Q: The target is XisI from Cyanophyceae: MERLEYYRECIQKLLMEYSQGKTIDGEIDIEIIFDTQRDRYLLVNLGWNEHRRIYNCILHLEIKNGQIWIQRNQTDIKIAEKLVEIGIPKQDIILGLQPVYVREDTGFGVA

The starting nanobody, numbered sequentially like the target, is: DVQLQASGGGSVQAGGSLRLSCVASQNEFDGLAYGWYRQVPGSQRERVALINPRDTDYAGSVEGRFTISRDNAKNSIYLQMNNLKPEDSAVYYCRALLLSDYWGQGTQVTVSS

Backbone model:
Amino acid sequence: MERLEYYRECIQKLLMEYSQGKTIDGEIDIEIIFDTQRDRYLLVNLGWNEHRRIYNCILHLEIKNGQIWIQRNQTDIKIAEKLVEIGIPKQDIILGLQPVYVREDTGFGVA
Amino acid sequence: DVQLQASGGGSVQAGGSLRLSCVASQNEFDGLAYGWYRQVPGSQRERVALINPRDTDYAGSVEGRFTISRDNAKNSIYLQMNNLKPEDSAVYYCRALLLSDYWGQGTQVTVSS
């Protein structure tokens, strides 16, 4: 399996499994948004809590220049650690939710 | 969660061989990465082998002696352990790595001098 194909499979499987285990009763759903052409992978909460509109991105991962970017993570999943555990090099994982000067101290990629 | 059960442990003299098996409890075997781990009482588990669709990786202490493999037809992952040493004695576990926190029952390997 090619490197980026493996990354895509890992991202999609991770997000799909999270969404299946998190079905919310009532008026709030998890939308799964996979764009494999541009390598953009999102989970979005949307719906209503009585009269309050719910719309927020829970997870946003993407692939840019051969690296996995973690742009948003509102879950308790340690996504970067899981990716390392399955054989993805730390240098190919970018903590996009952190400013560049913080990334230099994380041991992950800087971009 | 993909639940995996390890088996095939036993007692063997130093220099001997054993083959461990790890079988999925469901009839789905589509985890992307799998690992073999071992634990000696009083220590943390250590990973001895990894298999994913791209590669295999081994702990330095077992490289050249242990081989991880996957058989999709039997929904199984194997650990072939050759030239066993007393320090290889441990409880051995297997796990699907991406989305599983399940350790299951381990299998005891005992290597005598």

A: Every structure and outcome here is a prediction, drawn from assessing modelled interfaces rather than from measurement.

Q: How does the mutant P53A/L97E/L98A do?

A: It ranks far lower than the starting design, which remains the reference. There, the binder's P53 in CDR2 rests on the target's M1 and Y6, while in CDR3, L97 lies against target E85 and L98 against K13 and I86. The mutant has no reliable pose. A glutamate might repel E85, but the three changes cannot be separated.

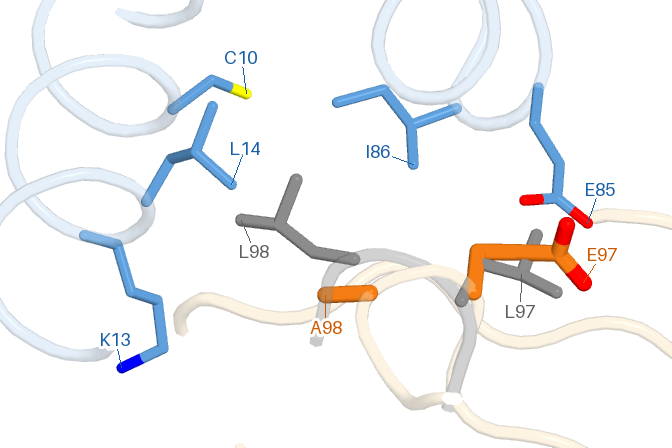
L98A and L97E laid onto the reference pose near target K13, E85 and I86, with old side chains gray, new ones orange and target residues blue. Throughout, dashed lines are the polar contacts of just the one model drawn; the text counts only contacts that most of the models share.

Q: What about L32P/N52L?

A: This ranks far lower, and its placement is uncertain. L32 in CDR1 nestles among the target's helical Y6, E9, C10 and K13. N52 in CDR2 touches Y6 and hydrogen-bonds to the backbone of target I86. Proline could distort the loop, and leucine's side chain cannot make that bond.

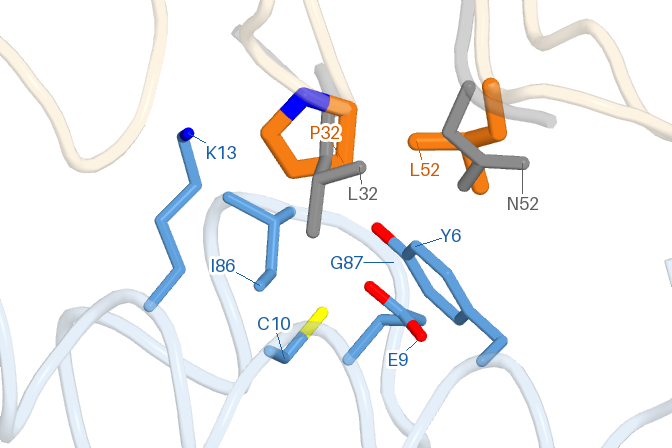
L32P and N52L laid onto the reference pose, with target Y6, C10, K13 and I86.

Q: And L98I alone?

A: The mutant ranks far lower. Where leucine sat against target K13 and I86, isoleucine only grazes E17 and K82. The binder's L99 gains target Y18 and I77, but L32 loses Y6. Branching close to the backbone may suit this spot poorly.

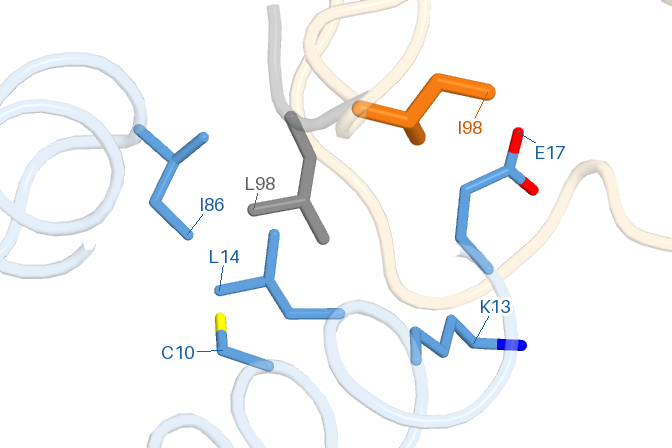
L98I with target K13, L14, E17 and I86.

Q: What happens with D30S/L50Y/R95V?

A: It falls far below the reference, with no dependable pose. Two salt bridges lose their charged binder side chains: D30 in CDR1 with target K13, and R95 in CDR3 with target E85. L50 in CDR2 only brushes target E85, I86 and G87, and tyrosine may crowd them. Any of these could matter.

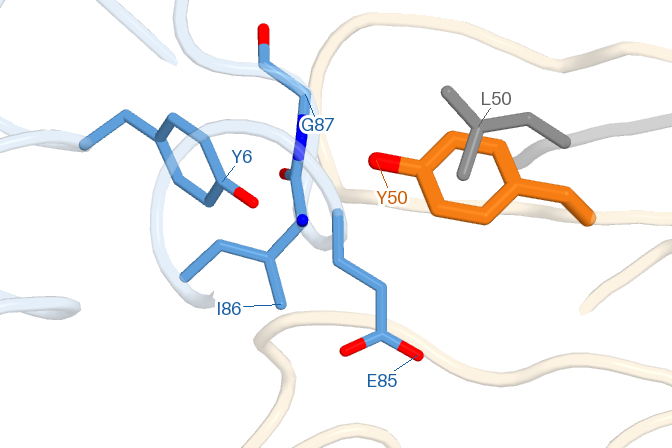
L50Y with target Y6, E85, I86 and G87.

Q: How does L32Q/L50D/L97I compare?

A: It ranks far lower and cannot be placed with confidence. Glutamine makes the binder's contact around target Y6 and C10 more polar, aspartate brings negative charge near target E85, and isoleucine reshapes the side chain lying on E85. The cause is unresolved.

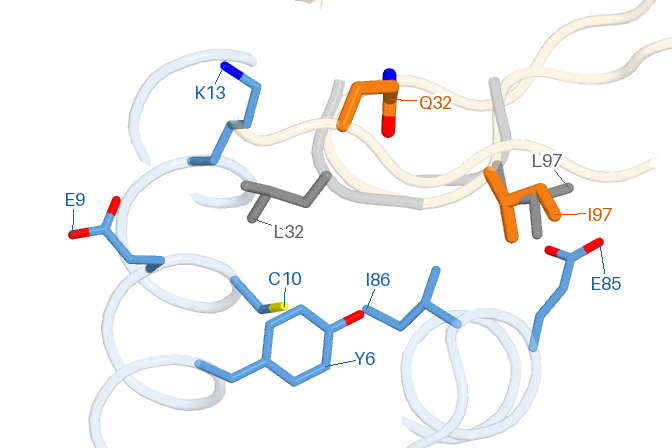
L32Q and L97I laid onto the reference pose, with target Y6, C10, K13 and E85.

Q: What does R54E/L97N give?

A: A far lower rank, without a trustworthy pose. R54 in CDR2 hydrogen-bonds to the backbone of target M1 and leans on R3 and Y6, while L97 covers target E85. Both replacements offer less nonpolar surface, which may weaken the packing.

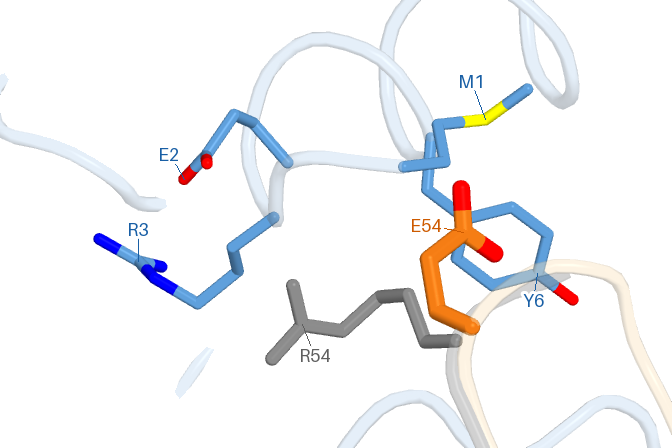
R54E laid onto the reference pose, with target M1, E2, R3 and Y6.

Q: And N52L/L97F?

A: This too ranks far lower, and no convincing pose emerges. The binder again gives up the amide that bonds to target I86's backbone, and it puts a bulky ring where leucine met E85. N52L recurs, but never in isolation.

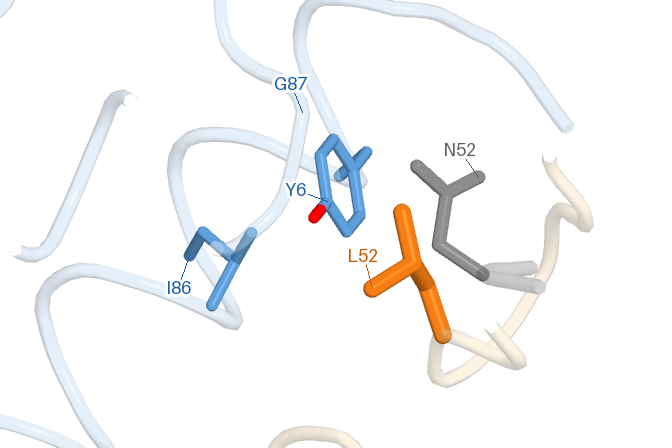
N52L with target Y6, I86 and G87.

Q: What about N52L/L98G/L99I?

A: The mutant lands far below the reference, its position unsettled. Besides altering N52, it removes the side chain that met target K13 and I86, and glycine may loosen CDR3. Isoleucine also reshapes L99, which rested on target L14 and E17.

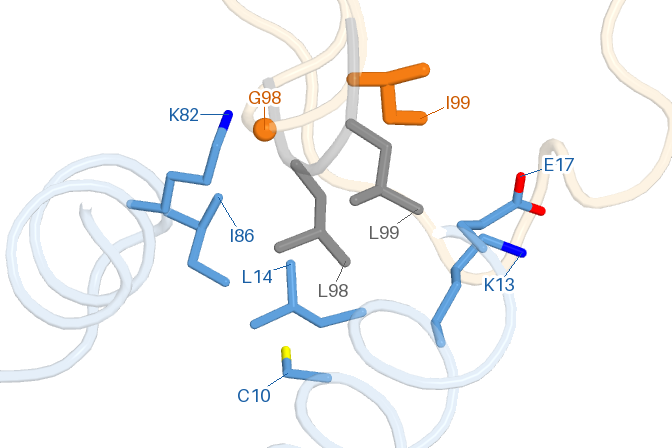
L98G and L99I laid onto the reference pose, with target K13, L14, E17 and I86.

Q: How does R54Q/R95Y/L99T fare?

A: It ranks far lower, with no reliable pose, so the starting design is still the reference. Tyrosine cannot replace R95's salt bridge to target E85, threonine offers target L14 less nonpolar surface, and glutamine shortens the side chain beside target R3 and Y6. Their separate effects are unknown.

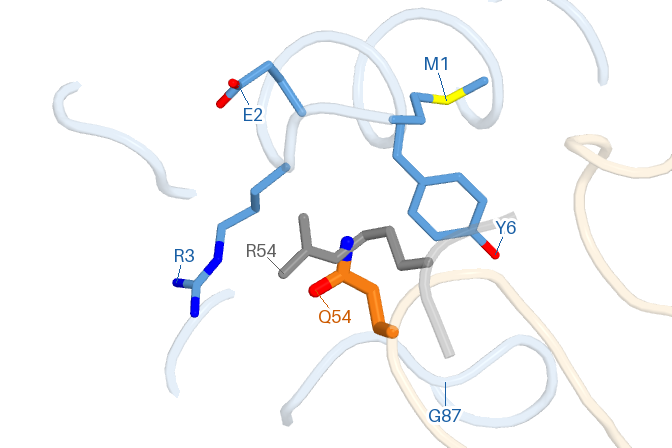
R54Q with target M1, E2, R3 and Y6.

Q: What happens with L97M/L98A/S100T?

A: It ranks higher and becomes the reference. Methionine keeps the contact with target E85. A98 gives up leucine's packing on K13 and I86 but makes a backbone hydrogen bond to target K82. In CDR3, S100 had no lasting contact, whereas T100 hydrogen-bonds to target E17 through both backbone and side chain.

The binder's L32 also gains target L14 and I86 while losing Y6, and L99 gains Y18. Perhaps the small alanine lets the loops settle differently. However, L98A was also in a mutant that ranked far lower, so the credit belongs to the combination.

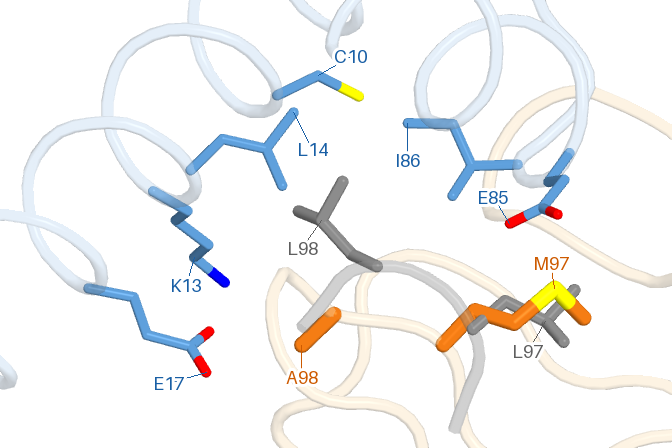
L98A and L97M with target K13, L14, E17, E85 and I86.

Q: On that reference, what does R54Y do?

A: It ranks about level and is not kept. Tyrosine still lies against target R3 and Y6 but lacks the hydrogen bond to M1's backbone, so that bond appears dispensable.

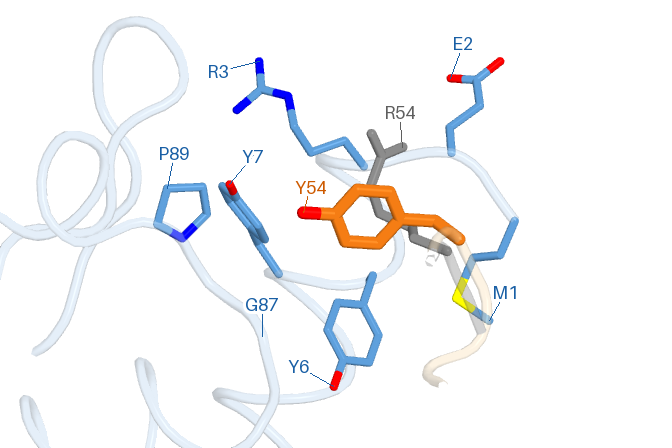
R54Y with target M1, R3, Y6 and Y7.

Q: And R54L?

A: Leucine ranks higher, giving a new reference. It also lacks the bond to target M1, but packs against E2 as well as R3 and Y6. Removing a positive charge beside R3 may help, though tyrosine does that without a gain, so leucine's size and shape probably matter too.

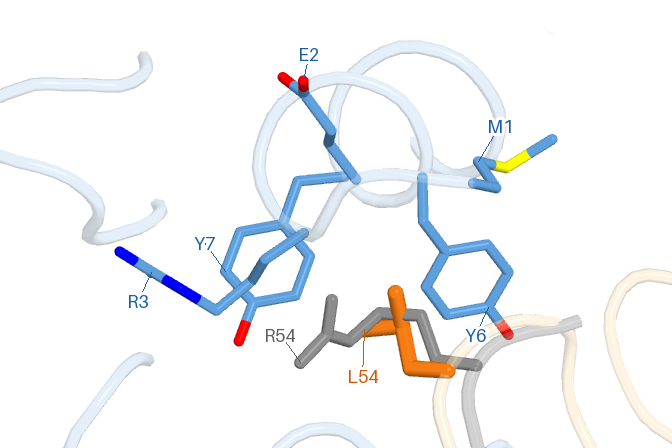
R54L with target M1, E2, R3 and Y6.

Q: What about F29N/G31F in CDR1?

A: The pair ranks higher and is carried forward. Neither original residue had a consistent target contact. N29 now makes a backbone hydrogen bond to target K13, while F31 has no stable partner. The binder's L32 picks up target E9, but D30 loses its salt bridge to K13 and L54 loses E2. These trades do not clearly explain the gain; a shift in loop shape is possible.

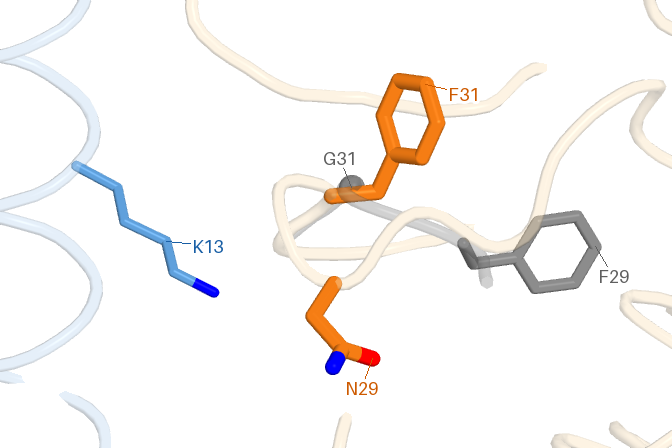
F29N and G31F near target K13, with the old binder laid onto the new pose.

Q: How does A33I compare?

A: It ranks far lower, so alanine stays. Both side chains touch target I86 from CDR1, but with isoleucine the framework's R47 loses its hydrogen bond to the backbone of target E85. The backbone bond to target K82 moves from A98 to L99, and M97 gains contact with E85. The extra bulk probably nudges the binder out of its fit.

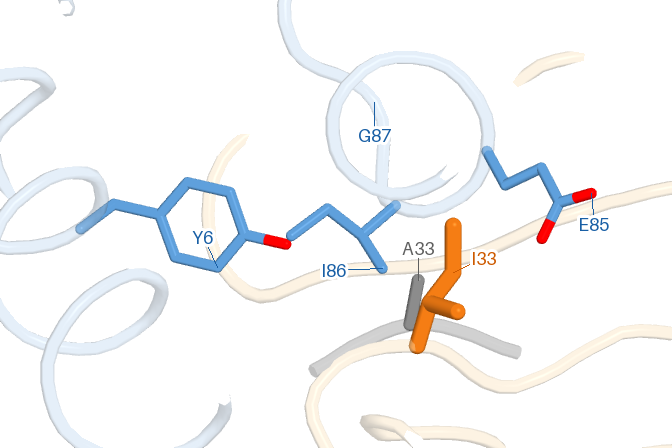
A33I with target Y6, E85, I86 and G87.

Q: What does D30N/L54I give?

A: Its rank is essentially unchanged, and the reference stands. The binder's D30 was by now only grazing target K13, and asparagine hydrogen-bonds to E17 instead. Isoleucine keeps target R3 and Y6 and adds M1. The added contacts bring no net gain.

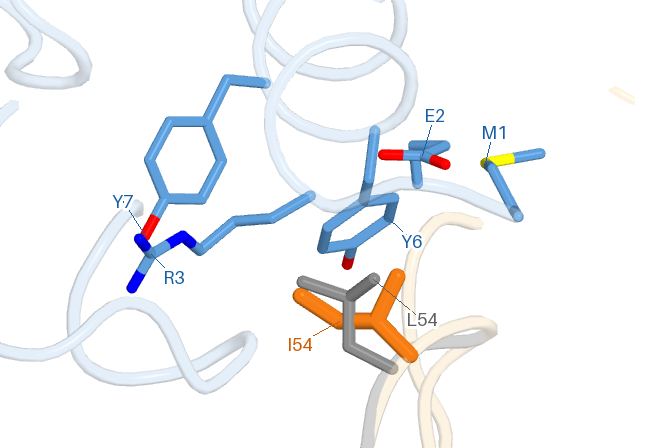
L54I with target M1, R3 and Y6.

Q: And T100L/D101L?

A: This ranks far lower and is dropped. L100 keeps the backbone bond to target E17 and lies against it, but has no hydroxyl for the side-chain bond. D101 in CDR3 formed a salt bridge with target K82, despite sitting near the like-charged E85; leucine simply rests on E85. The backbone bond to K82 again passes from A98 to L99. Nonpolar packing seems a poor substitute for polar partners on this charged patch, though either change could be responsible.

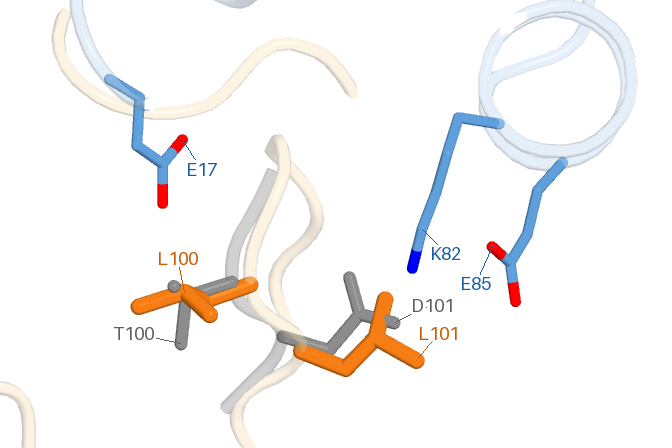
D101L and T100L with target E17, K82 and E85.

Q: Which design is best overall?

A: The one carrying F29N/G31F/R54L/L97M/L98A/S100T, which ranks far higher than the start and has a confidently predicted interface. Its sequence is: DVQLQASGGGSVQAGGSLRLSCVASQNENDFLAYGWYRQVPGSQRERVALINPLDTDYAGSVEGRFTISRDNAKNSIYLQMNNLKPEDSAVYYCRAMALTDYWGQGTQVTVSS

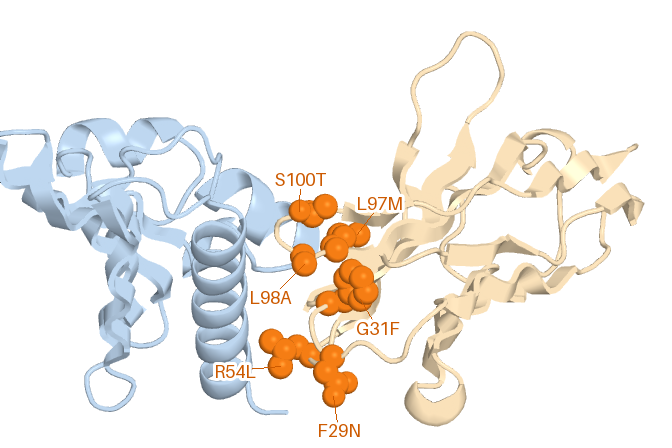
The whole final complex, with the target pale blue, the binder pale orange and side chains that differ from the start as orange spheres.

Q: What does this target want from a binder?

A: The predictions favor nonpolar side chains against its helices. Binder L32 covers target E9, C10, K13, L14 and I86, and L99 covers L14, E17, Y18 and I77. A33, L50 and M97 gather around target I86. Near target R3 and Y6, beside binder P53, position 54 favors a medium aliphatic side chain: leucine outranks arginine, and isoleucine looks comparable in a paired change.

Around that packing, the predictions favor polar partners: T100 for target E17, D101 for K82, R95 for E85, and R47 and N52 for the backbones of E85 and I86. The backbones of binder N29 and A98 add bonds to target K13 and K82.

The clearest things to avoid are isoleucine at binder position 33 or 98, each far lower on its own; the best design has alanine at both. Replacing L32, N52, R95 or L99, or making 100 and 101 both leucine, also goes with far lower ranks, though only in combined changes, so those individual preferences are less certain.